Target: flavodoxin-like domain-containing protein from Propionibacteriales, MSILIATESYFGNTSAIADAITEGLTDVLGASRTLIVTAGDAGATLPAGLKAVIVAAPTHDFSLPTPRTREQARTKGSTASNTRGVREWIEVLQPVADLPVVTIDTSTKTRFTPGTASKAAYKSLKKRGFNDARRGPSFYVTGVQGPLLEAELRRAHRWGQDFIQSLTV

Starting binder: MLVKEIDVTAPSVAEVARKIFEVFESLDPENASIRVEKNGEDPSGDDLITVRIFLDGNREAFEELLAELREALR

All structures and binding effects here are predicted by computation, and none is an experimental finding.

## Mutant 1: M1S and N58S

The binder's Met1 and Asn58 lie in loops, and neither has a steady contact with the target. For this pair, predicted binding is higher, and the mutant becomes the parent. Neither serine engages the target, so the contacts do not explain the gain.

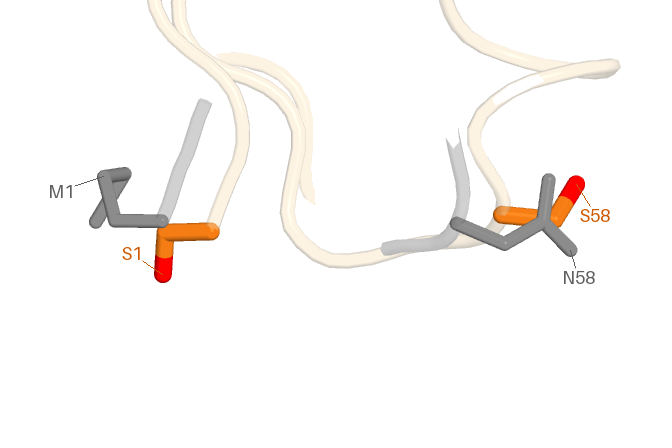
M1S and N58S, with old side chains gray and new ones orange; target residues, blue in the close-ups, are too distant to appear here. Only one of the repeated predictions is pictured each time, with dashes for its possible hydrogen bonds; some don't hold up in repeat predictions, and the text doesn't count them.

## Mutant 2: N31L

Binder loop residue Asn31 rests against target Leu29, hydrogen-bonds to the backbone of Gly30 and pairs backbone to backbone with Ser32. With N31L, modelled affinity falls sharply, and the parent stays. Leucine keeps only the Ser32 pairing, and the binder's neighbouring Pro29 and Glu30 lose their contacts. The small polar amide probably anchors this loop to exposed target backbone, which a hydrocarbon side chain cannot do.

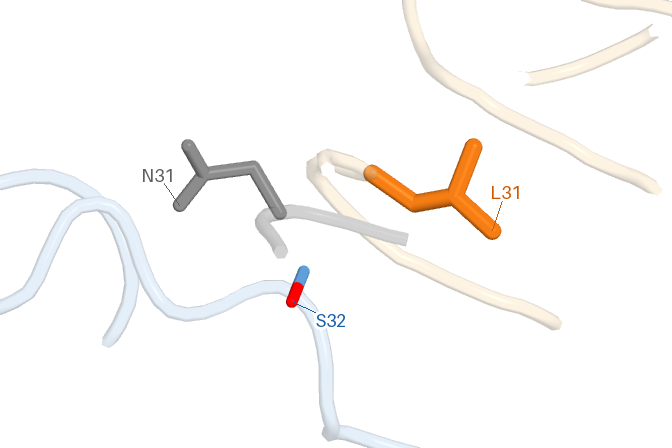
N31L beside target Ser32, with the old binder laid onto the new pose.

## Mutant 3: F24K and R35I

Phe24, in the binder's first helix, lies against target Arg33 and Thr34. Arg35, on the binder's second strand, forms a salt bridge with target Asp19 and contacts Ile36. This variant should bind far less tightly than the parent and is dropped. It has no reliably predicted placement on the target. Lysine near Arg33 may be repelled, and isoleucine cannot form the salt bridge, so either mutation could be responsible.

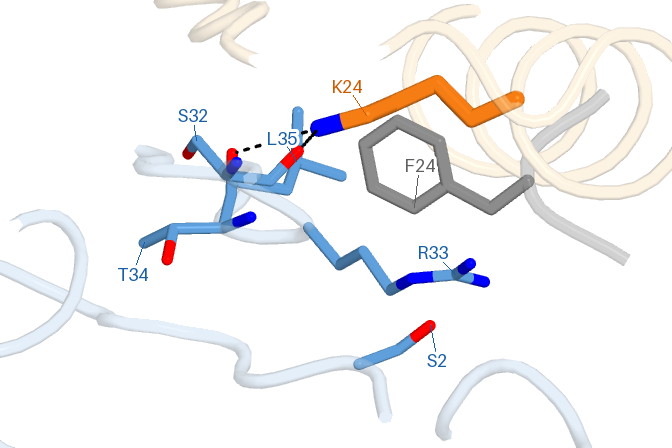
F24K with target Ser2, Ser32, Arg33, Thr34 and Leu35.

## Mutant 4: F21V

Phe21, in the same helix, reaches target Ser2, Leu4, Leu35, Pro47 and Leu50. For F21V, computed binding is higher, and this is the new parent. Valine keeps only Pro47 and Leu50, and binder Ile34 loses touch with target Leu35, but binder Glu25 gains a hydrogen bond to target Ser2. A smaller hydrophobic group may let the helix settle more comfortably, even though it touches less.

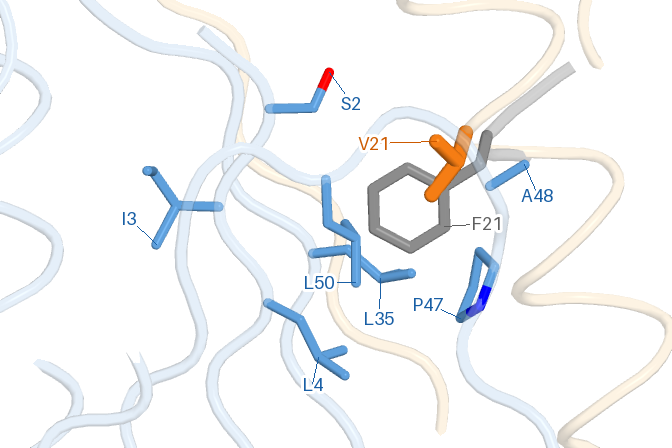
F21V among target Ser2, Leu4, Leu35, Pro47 and Leu50.

## Mutant 5: I20W and E25S

Both positions are in the binder's first helix: Ile20 contacts target Leu35, and Glu25 makes the hydrogen bond to Ser2. With these mutations, predicted affinity falls steeply, and neither is kept. The complex can no longer be modelled with confidence. Tryptophan may be too bulky beside Leu35 and serine too short to reach Ser2, but the effects cannot be separated.

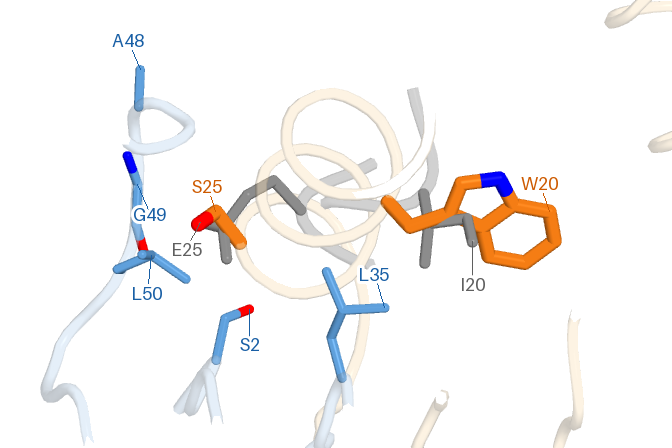
I20W and E25S laid onto the parent's pose, near target Ser2, Leu35, Gly49 and Leu50.

## Mutant 6: K4E

Lys4, on the binder's first strand, makes no lasting contact with the target. The K4E variant is expected to bind about as well as the parent, which remains in place. Glutamate also stays clear of the target, probably explaining why the charge reversal matters so little.

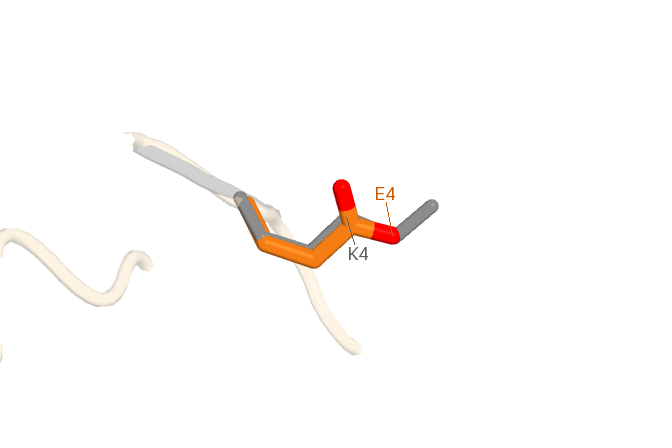
K4E, with no target residue near enough to draw.

## Mutant 7: R18Y and I34V

Arg18, in the binder's first helix, only grazes target Pro47. Binder Ile34 pairs its backbone with target Thr34 and Ile36, joining strand to strand. For this pair, predicted binding is steady, and the parent is unchanged. Tyr18 leans on target Thr45 and Pro47 and hydrogen-bonds to the Thr45 backbone, without evident benefit. Val34 preserves the pairing, as suits another beta-branched, strand-favouring residue.

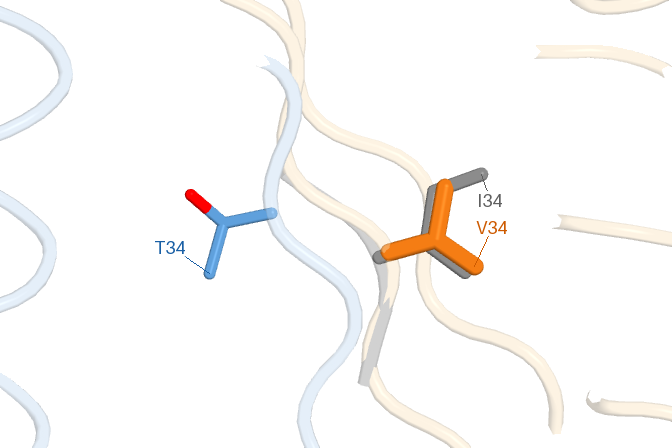
I34V beside target Thr34.

## Mutant 8: F24Y and I34V

In the parent, Phe24 covers target Arg33, Thr34 and Leu35, while Ile34 pairs with the same strand. With both mutations, modelled affinity holds steady, and neither is carried forward. Tyr24 gives up Leu35 but stays against Arg33 and Thr34 and adds a hydrogen bond to the Thr34 backbone. Val34 again keeps its pairing. Retaining a six-membered aromatic ring at position 24 likely preserves most of the fit.

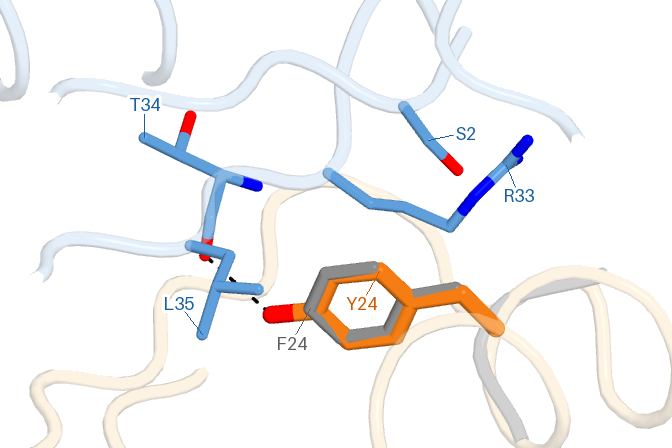
F24Y with target Ser2, Arg33, Thr34 and Leu35.

## Mutant 9: I20M

Binder Ile20, which sits against target Leu35, now changes alone. The I20M variant should bind much less tightly than the parent and is discarded. No dependable binding arrangement emerges. Methionine is hydrophobic too, so the compact, branched shape of isoleucine seems to matter, either against Leu35 or within the binder's own fold. That would also fit the tryptophan result.

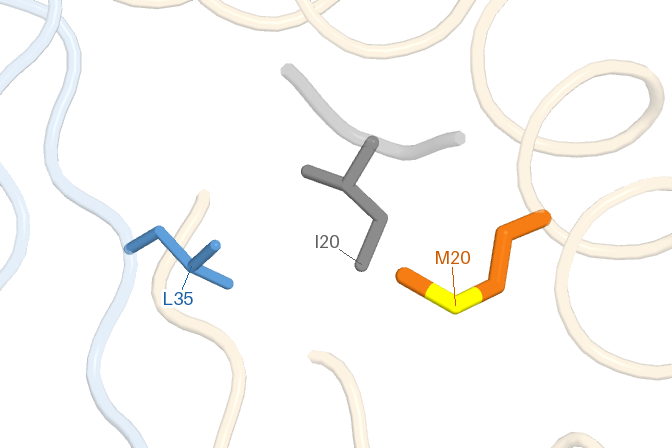
I20M laid onto the parent's pose beside target Leu35.

## Mutant 10: D28E and E30T

These positions lie in the loop after the binder's first helix. Asp28 forms a salt bridge with target Arg33, and Glu30 has no steady contact in this parent. For this pair, computed binding is higher, and the mutant takes over as parent.

Glu28 only brushes Arg33, while Thr30 settles against target Gly30. Binder Pro29 gains a backbone hydrogen bond to Arg33, Ile34 regains target Leu35, and Phe54 meets target Thr26. A better-seated loop may outweigh the lost salt bridge, though neither mutation can be credited alone.

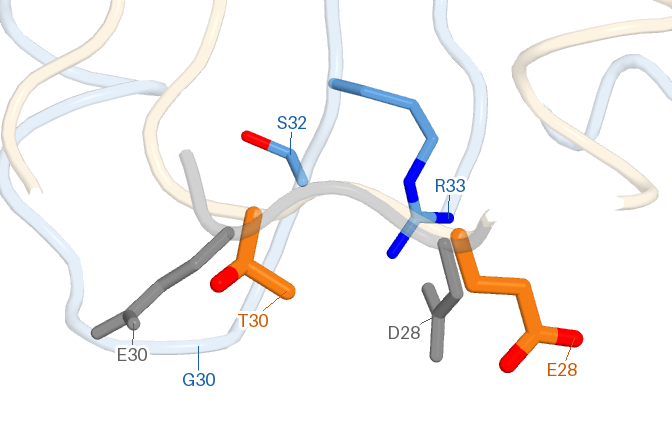
D28E and E30T near target Gly30, Ser32 and Arg33.

## Mutant 11: K38R

Lys38, on the binder's second strand, lies against target Asp41. With K38R, predicted affinity holds steady, so lysine stays. Arginine makes the same contact, suggesting that either long, positive side chain suits this acidic neighbour.

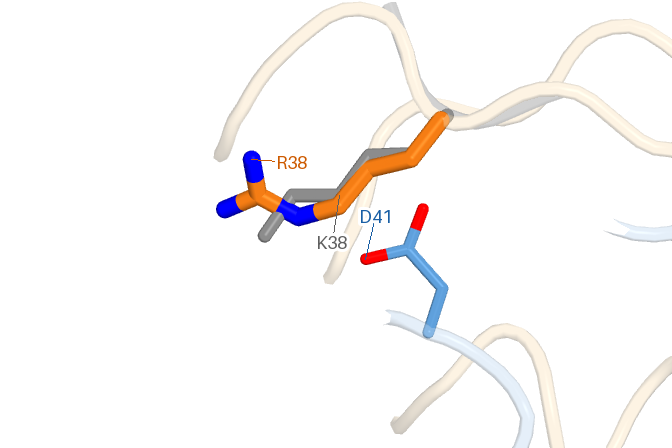
K38R beside target Asp41.

## Mutant 12: F24H and S33N

Binder Phe24 now spans target Ser2, Arg33, Thr34 and Leu35. Ser33, on the binder's second strand, has only fleeting contact with target Thr22, Thr26, Thr34 and Ile36. This variant is expected to bind far less tightly than the parent and is set aside.

Asn33 contacts Thr22 and hydrogen-bonds to Thr26 and Thr34. His24 holds only Arg33, adding a backbone hydrogen bond, and binder Pro29 lets go of that arginine. The smaller, more polar ring plausibly costs more than the new bonds return, although Asn33 may share the blame.

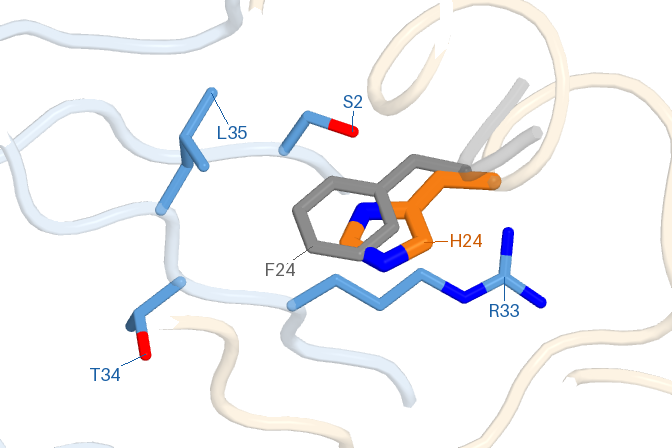
F24H with target Ser2, Arg33, Thr34 and Leu35.

## Mutant 13: V36L

Val36, on the binder's second strand, pairs its backbone with target Ile36. For V36L, modelled binding is steady, and valine is retained. Leucine keeps the pairing and also reaches target Leu35 and Val37. The position appears to contribute mainly through its backbone, with room for a larger side chain.

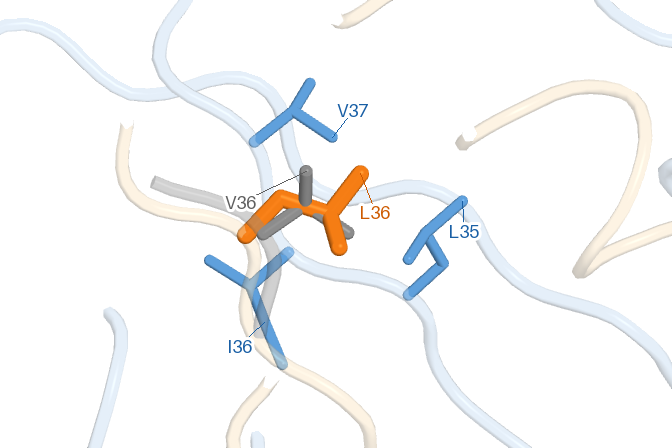
V36L with target Leu35, Ile36 and Val37.

## Mutant 14: F24E and E28D

Binder Phe24 covers the patch around target Thr34, and Glu28 skims Arg33. With these mutations, computed affinity falls sharply, and the parent stands. Glu24 contacts only Arg33, with a backbone hydrogen bond, and Asp28 does not recover its earlier salt bridge. Binder Val21 also loses target Leu50. Since aspartate served in earlier parents, removing the ring is the likelier cause.

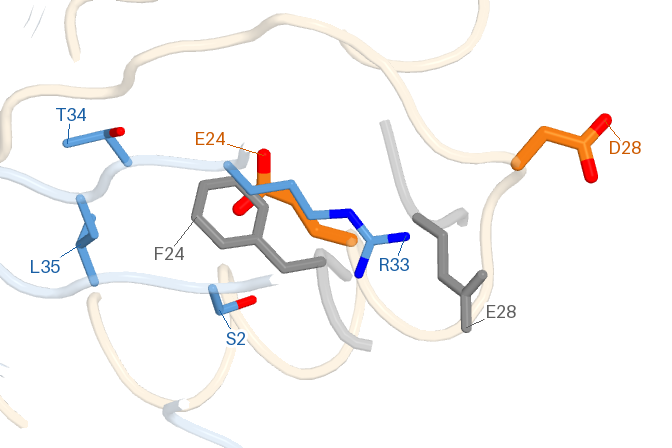
F24E and E28D near target Ser2, Arg33, Thr34 and Leu35.

## Mutant 15: F24Y and N31E

Binder Phe24 lies across the target's strand. Asn31 now hydrogen-bonds to the backbones of target Thr26, Val28 and Gly30, touches Leu29 and pairs with Ser32. This variant should bind much less tightly than the parent and is not kept.

Tyr24 again contacts Arg33 and Thr34, but Glu31 keeps only Leu29 and Gly30. Tyrosine was tolerated in an earlier parent, so suspicion falls on N31E. Glutamate is longer and, unlike asparagine, cannot donate side-chain hydrogen bonds to backbone carbonyls.

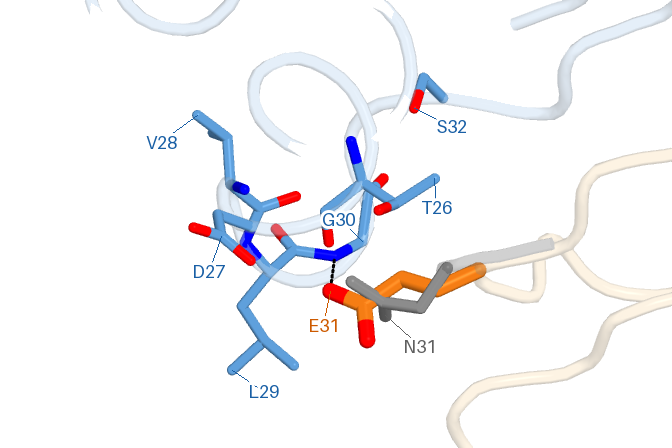
N31E with target Thr26, Asp27, Val28, Leu29, Gly30 and Ser32.

## Mutant 16: F24L and T30E

Binder Phe24 touches target Ser2 and Arg33 through Leu35, and Thr30 rests on target Gly30. For this pair, predicted binding is lower, and the parent stays.

Leu24 retains only Arg33, while Glu30 still meets Gly30. Binder Glu25 gains a salt bridge to Arg33, but Pro29 loses its hydrogen bond there and Phe54 leaves target Thr26. Leucine probably covers the strand less well than a flat ring, though reverting position 30 may contribute.

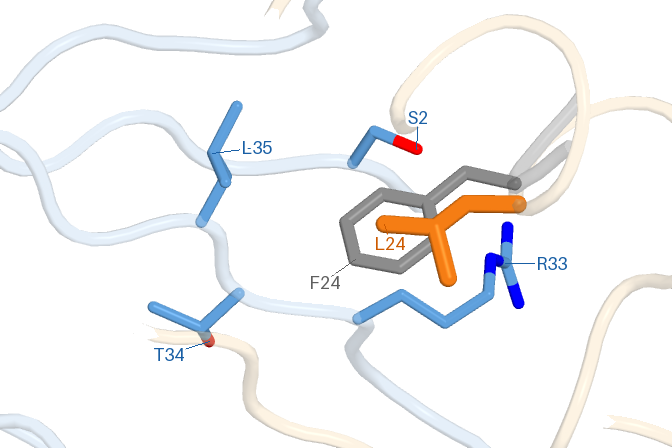
F24L with target Ser2, Arg33, Thr34 and Leu35.

## Overall best and design preferences

Mutant 10 is the best design, carrying M1S, F21V, D28E, E30T and N58S. Its interface is confidently modelled, and it is predicted to bind far better than the starting binder.

Final binder: SLVKEIDVTAPSVAEVARKIVEVFESLEPTNASIRVEKNGEDPSGDDLITVRIFLDGSREAFEELLAELREALR

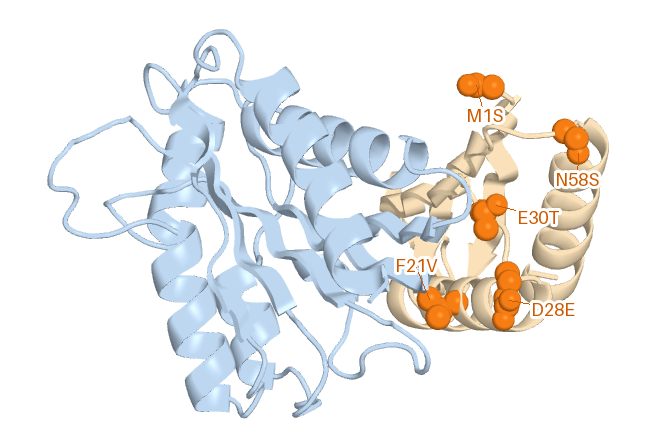
The final complex, with the target pale blue, the binder pale orange and side chains that differ from the start as orange spheres.

The predictions favour a binder that pairs the backbone of its residues 32, 34 and 36 with the target's Thr34 to Ile36 strand and lays a helix alongside. On that helix, they favour isoleucine at 20 against target Leu35, valine over phenylalanine at 21 by Pro47 and Leu50, and phenylalanine or tyrosine at 24. In the following loop, they favour Asn31 to grip the target's exposed backbone, with Glu28 and Thr30 as a pair. Binder Glu25 and Arg35, which meet target Ser2 and Asp19, are sensible to keep, though neither was changed alone. Conservative swaps at 34, 36 and 38 appear tolerated.

The predictions argue against methionine or tryptophan at 20 and leucine or glutamate at 31. They also disfavour lysine, histidine, glutamate or leucine at 24, although each came with a second mutation. Extra contacts at 18 or 36 bring no predicted gain, so preserving the fit around the target's strand and loop seems more useful than touching more of its surface.